# An antibody Fv against a bacterial Rieske domain-containing protein

Target, a bacterial Rieske domain-containing protein: MTRRDFLKKAGIWACGLGLIYPVYAFVAKKRFRPPIEVRLRRKLKQGEFLLEPQFAFFETDQRPLAVSRTCTHLGCIVNYQETDKEFLCPCHQSRFTWDGKYLSGPAERDLPRLHVKVLEGEEGYIVQIPRGIL

Starting Fv, numbered sequentially along each chain: VH: EVQLVESGGGLVQPGGSLRLSCAASGFTLSSYEMHWVRQAPGKGLEWVAYIYPGRSSTSYADSVKGRFTISADTSKNTAYLQMNSLRAEDTAVYYCARELGSYGPSDPNSGGRALAYWGQGTLVTVSS VL: DIQMTQSPSSLSASVGDRVTITCRASQSIYDDLAWYQQKPGKAPKLLIYSADTLQSGVPSRFSGSRSGTDFTLTISSLQPEDFATYYCQQYSSRTYTFGQGTKVEIK

All structures and binding effects described here were computed, and none was measured.

## The light-chain loops and CDR-H3

Step 1 made the swaps VL Tyr30Arg/Ser93Arg. In CDR-L1, Tyr30 had rested on target Arg113 and hydrogen-bonded to its backbone, while Ser93 in CDR-L3 only grazed target Lys101 and Asp110. Judged against the starting design, the variant's predicted hold on the target was far looser. No reliable pose emerged. Adding positive charge near a target arginine and lysine may have caused repulsion, though the swaps were not tested separately.

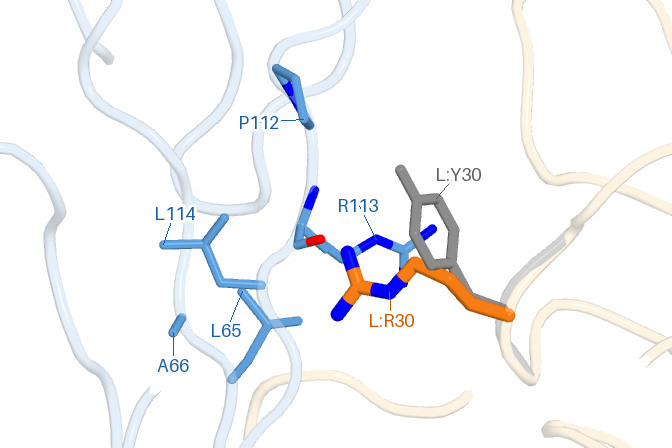
VL Tyr30Arg laid onto the earlier pose near target Leu65, Pro112 and Arg113, with the old side chain gray, the new one orange and target residues blue. Throughout, dashed lines are the polar contacts of just the one model drawn; the text goes by what most predictions agree on, which may be fewer bonds.

Step 2 was VH Ser110Gly, at a CDR-H3 serine that lay against target Trp98. Carrying this swap, the binder was predicted to be greatly impaired relative to the incumbent, still the starting design. It had no dependable placement. Glycine removes the side chain and frees the backbone, so both the tryptophan contact and the loop's shape may have suffered.

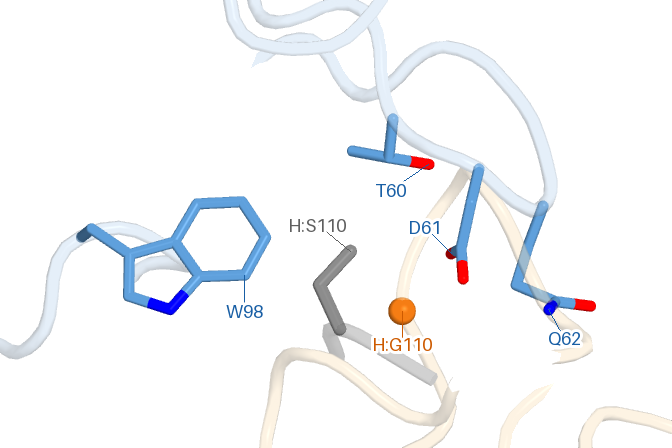
VH Ser110Gly laid onto the earlier pose, with target Thr60, Asp61, Gln62 and Trp98.

## CDR-H2 and the third loops

Step 3 combined VH Arg55Tyr/Tyr103Trp with VL Arg94Phe. Arg55, in CDR-H2, had formed a salt bridge with target Glu86, packed on Leu103 and made hydrogen bonds involving the backbone at Asp84 and Arg95. VH Tyr103 had lain against target Lys85, Thr97 and Trp98, and VL Arg94 against target Tyr102. In the prediction, the set appeared to impair binding severely. The complex could not be placed with confidence. Tyrosine cannot replace a salt bridge to Glu86, which is one plausible cause, but the other new rings could also have fitted poorly.

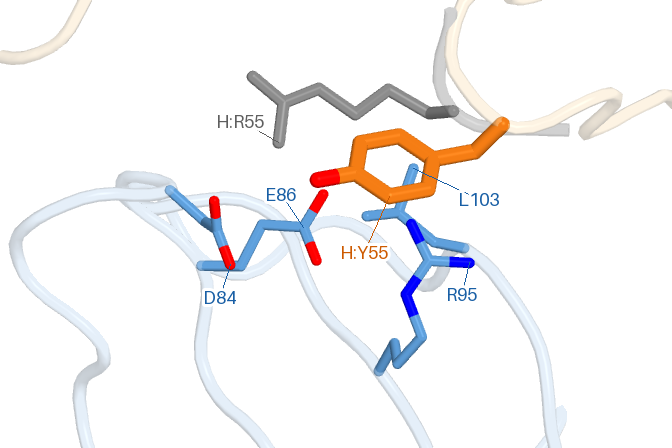
VH Arg55Tyr laid onto the earlier pose, with target Asp84, Glu86, Arg95 and Leu103.

Step 4 was VH Ser102Gly, at a CDR-H3 position with no lasting target contact. Introduced into the incumbent, it produced a predicted gain in binding, and the variant became the new incumbent. The glycine made no steady contact either, but nearby VH Pro105 now reached target Gly47. Contacts explain little here, although glycine may have let the loop adopt a more suitable turn.

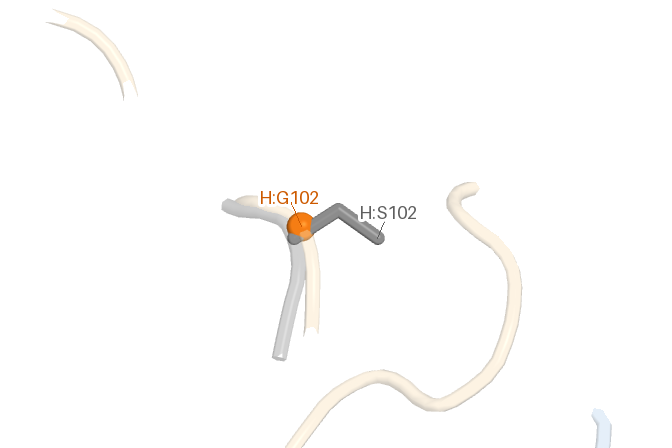
VH Ser102Gly, with no target residue close enough to be drawn.

## CDR-H3 and the VL framework

Step 5 paired VH Pro105Ser with VL Tyr49Arg. The proline had nestled against target Gly47, Phe58 and Trp98, whereas the framework tyrosine just brushed target Gln62. Versus the incumbent, the variant was predicted to be much the weaker binder. Its position on the target was unresolved. A flexible, polar serine probably suits that aromatic patch less well than a proline ring, though the arginine may have contributed.

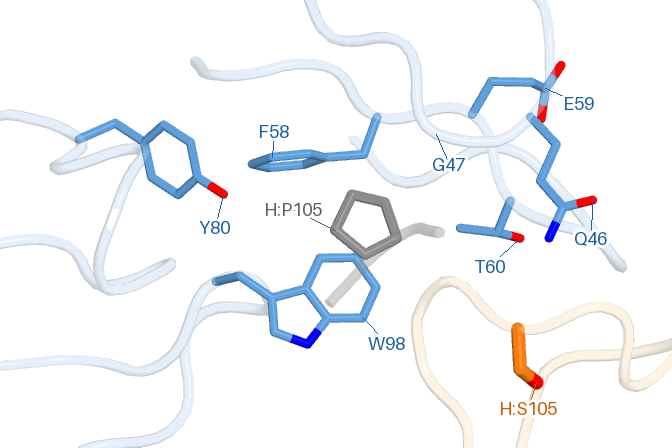
VH Pro105Ser laid onto the earlier pose, with target residues including Gly47, Phe58, Tyr80 and Trp98.

Step 6 joined VH Pro108Gly to VL Tyr30Phe/Tyr49Thr. Pro108 and Tyr49 had made only glancing contact with target Asp61 and Gln62, respectively, and Tyr30 still packed on target Arg113 and bonded to its backbone. The variant's computed hold was far looser than the incumbent's, with no trustworthy pose. Phenylalanine lacks tyrosine's hydrogen-bonding hydroxyl, and exchanging proline for glycine could have slackened CDR-H3, but no single swap could be blamed.

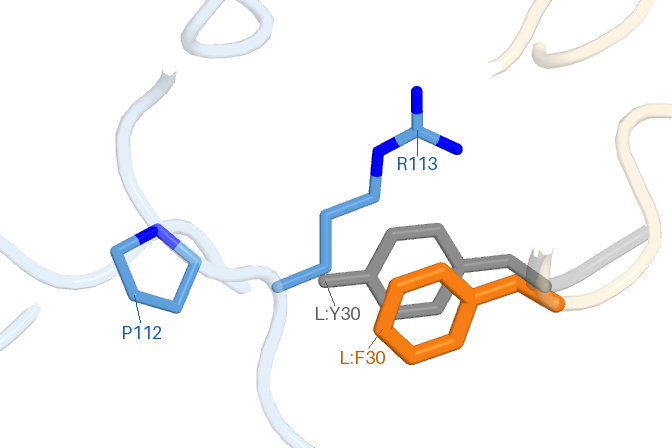
VL Tyr30Phe laid onto the earlier pose, beside target Pro112 and Arg113.

## The surface around target Trp98 and Lys101

Step 7 revisited VH Ser110Gly, now alongside Gly102, with the serine still lying on target Trp98. Carrying it, the binder was heavily impaired in predicted binding relative to the incumbent. Again no convincing pose was found. The same result in both backgrounds suggested that the serine's packing or its restraint on the loop mattered.

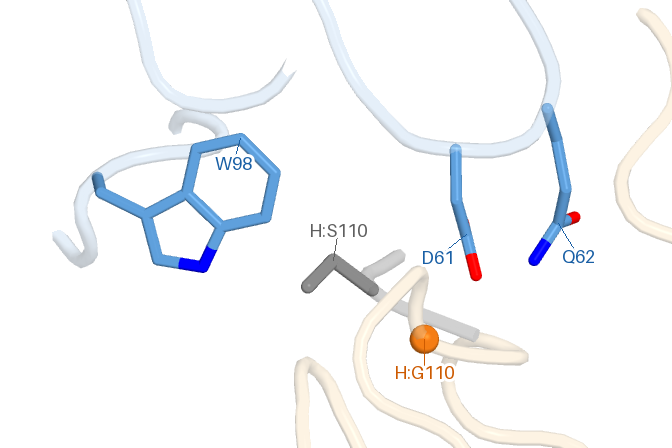
VH Ser110Gly laid onto the earlier pose, near target Asp61, Gln62 and Trp98.

Step 8 was VH Arg113Ser. This CDR-H3 arginine had made a salt bridge with target Asp99 and packed on Lys101, despite their like charges. The swap appeared to impair modelled binding sharply, and left the Fv without a reliable placement. Serine is probably too short to reach across these residues, but this step could not distinguish lost bulk from lost charge.

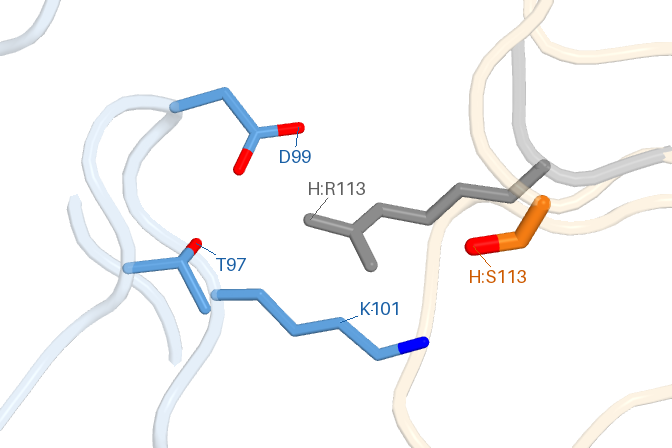
VH Arg113Ser laid onto the earlier pose, with target Thr97, Asp99 and Lys101.

## CDR-H2 and the neighbouring loops

Step 9 combined VH Arg55Gly/Ser110Pro. Arg55 had paired with target Glu86 and contacted Asp84, Arg95 and Leu103, while Ser110 sat against target Trp98. Introduced into the incumbent, the pair produced a large predicted loss in binding. No pose could be trusted. Glycine necessarily gave up the salt bridge and proline may have distorted CDR-H3, so either could have been responsible.

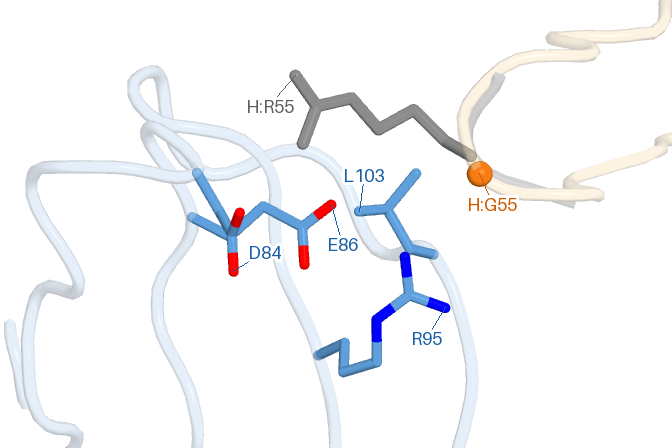
VH Arg55Gly laid onto the earlier pose, with target Asp84, Glu86, Arg95 and Leu103.

Step 10 brought together VH Ser57Gly/Asn109Asp and VL Tyr30Asp. Ser57 had packed on target Leu103 and bonded to its backbone, Asn109 had used its own backbone to bond to target Asp61, and Tyr30 had engaged target Arg113. Versus the incumbent, the variant was predicted to be the weaker binder.

Gly57 scarcely reached Leu103, and VL Asp30 had no stable contact. VH Asp109 kept the backbone bond and added a hydrogen bond to target Gln62, but put its negative charge beside Asp61. Elsewhere, VH Pro105 left target Gly47, and VL Asp32 replaced VL Asp52 as a partner of target Arg63. Lost packing and charge repulsion plausibly outweighed the new contacts.

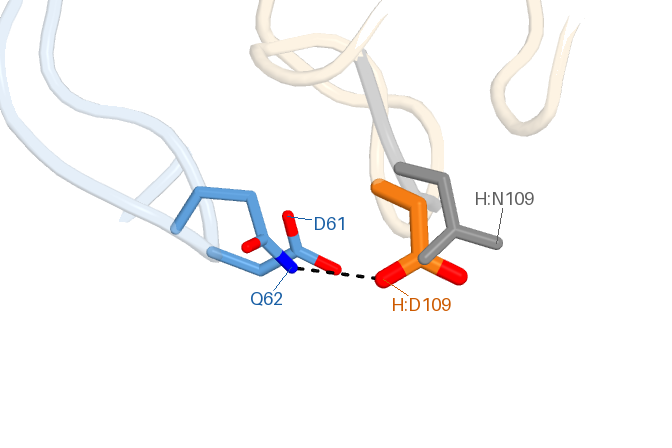
VH Asn109Asp beside target Asp61 and Gln62.

## CDR-H1 and CDR-H2

Step 11 made the swaps VH Glu33Phe/Ser57Ala. Glu33, in CDR-H1, had formed a salt bridge with target Lys101, and Ser57 still packed on and bonded to target Leu103. Judged against the incumbent, the variant's predicted hold was firmer, and both swaps were carried forward.

Phe33 lay against target Thr97 and Lys101, and Ala57 kept the Leu103 packing without the hydrogen bond. VH Arg55 gave up its backbone-mediated bonds and Leu103 contact, gained a salt bridge with target Asp84, and packed on the like-charged Arg95. A ring covering the lysine's hydrocarbon stem may be worth more than an exposed ion pair, although neither swap was isolated.

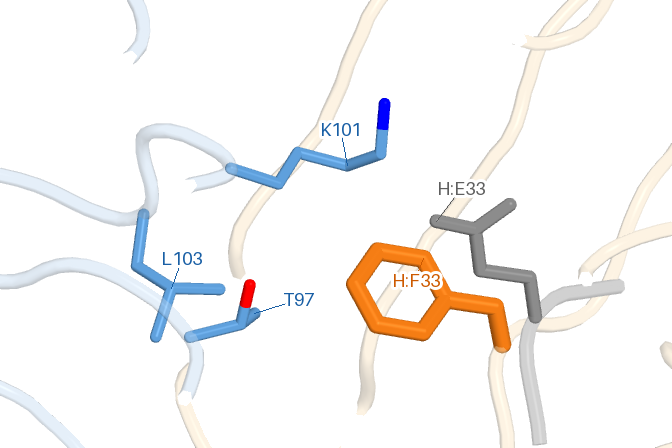
VH Glu33Phe with target Thr97, Lys101 and Leu103.

Step 12 tested VH Arg55Gly alone, where the arginine now bridged target Asp84 and Glu86 and rested on Arg95. Carrying it, the binder was predicted to be far poorer than the incumbent. Gly55 had no steady contact, and VH Phe33 lost its packing on target Thr97 and Lys101. New hydrogen bonds from VH Tyr52 and Tyr103 did not compensate. The arginine seemed to anchor this side of the interface at the acidic pair, consistent with the earlier variants that lacked it.

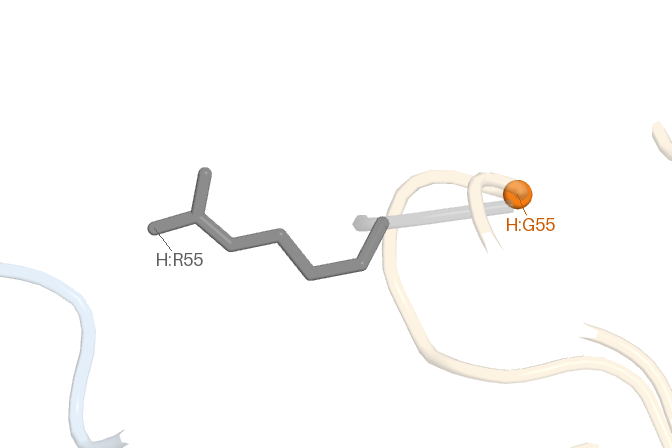
VH Arg55Gly with the old binder laid onto the new pose, and no target residue close enough to be drawn.

## CDR-H3 and CDR-L2

Step 13 combined VH Tyr103Gly/Arg113Ile with VL Ser50Phe. Tyr103 had bonded to target Glu86 and packed on it and Thr97. VH Arg113 had paired with target Asp99 and leaned on Lys101, and Ser50 in CDR-L2 had a backbone hydrogen bond to target Arg63. Together the swaps appeared to improve computed binding, and the variant became the incumbent.

Gly103 only skimmed target Lys85 and Trp98. Ile113 packed on target Asp99, Lys101 and Arg113, and Phe50 met target Leu65. VH Glu99 gained a salt bridge to target Lys101, while VL Asp31 lost its own to target Arg63 and VL Tyr30 moved from target Arg113 to Pro112. Better nonpolar packing and less positive charge beside Lys101 may explain the gain, which belonged to the whole set. Compared with the serine of step 8, isoleucine suggested that bulk mattered more than charge at VH position 113, though the backgrounds differed.

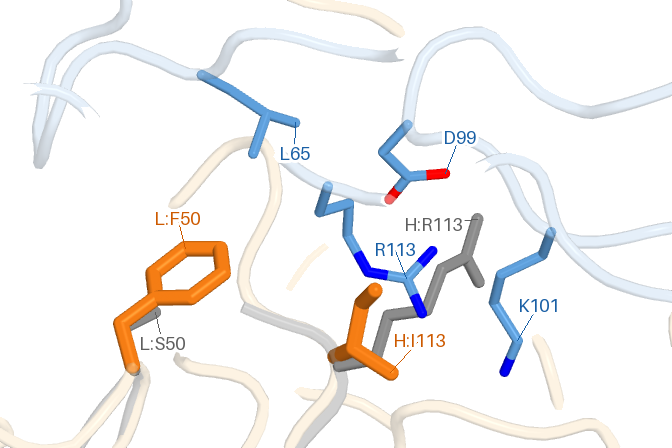
VH Arg113Ile and VL Ser50Phe with the old binder laid onto the new pose, showing target Leu65, Asp99, Lys101 and Arg113.

Step 14 was VH Pro105Ile, at the proline now tucked against target Phe58, Lys85 and Trp98. Introduced into the incumbent, it produced a large loss in predicted binding. Ile105 made only fleeting contact with target Asp84 and Lys85. VH Asn109 lost its bonds to target Asp61 and Gln62, and VH Ser110 came off Trp98, although VH Pro108 reached target Lys85. Since a hydrophobic replacement fared badly too, proline probably served to shape the loop as well as to pack.

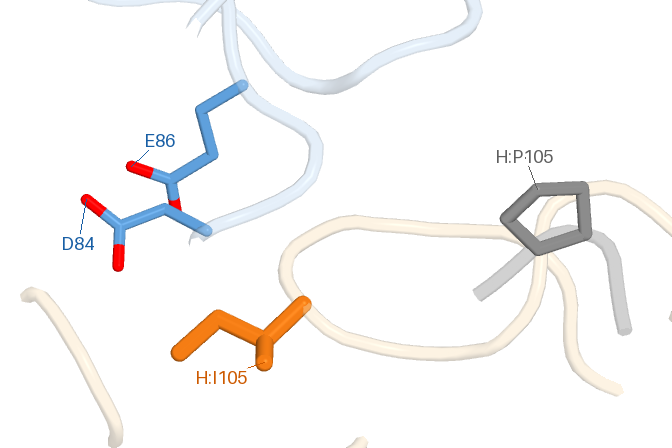
VH Pro105Ile with the old binder laid onto the new pose, near target Asp84 and Glu86.

## The whole interface

The best design came from step 13 and carried VH Glu33Phe/Ser57Ala/Ser102Gly/Tyr103Gly/Arg113Ile and VL Ser50Phe. It was predicted to bind far better than the starting Fv, with a confidently modelled interface.

Final sequence: VH: EVQLVESGGGLVQPGGSLRLSCAASGFTLSSYFMHWVRQAPGKGLEWVAYIYPGRSATSYADSVKGRFTISADTSKNTAYLQMNSLRAEDTAVYYCARELGGGGPSDPNSGGIALAYWGQGTLVTVSS VL: DIQMTQSPSSLSASVGDRVTITCRASQSIYDDLAWYQQKPGKAPKLLIYFADTLQSGVPSRFSGSRSGTDFTLTISSLQPEDFATYYCQQYSSRTYTFGQGTKVEIK

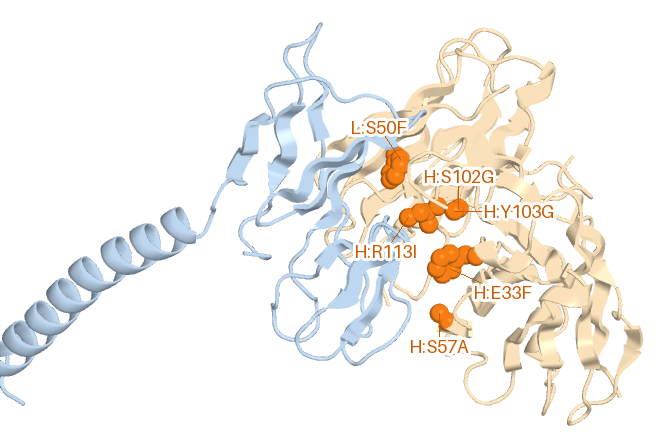
The final complex, with the target pale blue, the binder pale orange and side chains that differ from the start as orange spheres.

## What the predictions favored for this target

The clearest preferences were for arginine at VH 55, facing target Asp84 and Glu86, proline at VH 105 against target Phe58 and Trp98, and serine at VH 110 on Trp98. Glycine was favored at VH 102 and accommodated at VH 103.

With evidence only from combined swaps, the predictions also favored nonpolar packing: VH Phe33 and Ile113 around target Lys101, VH Ala57 on target Leu103, and VL Phe50 on target Leu65. Acidic residues supplied the remaining charge pairs, with VH Glu99 at target Lys101, VL Asp32 at target Arg113 and VL Asp52 at target Arg63.

The swaps to avoid were glycine at VH 55 or 110, isoleucine at VH 105 and serine at VH 113. Replacing VL Tyr30, or placing an acid beside target Asp61, also accompanied predicted losses, though neither was tested alone.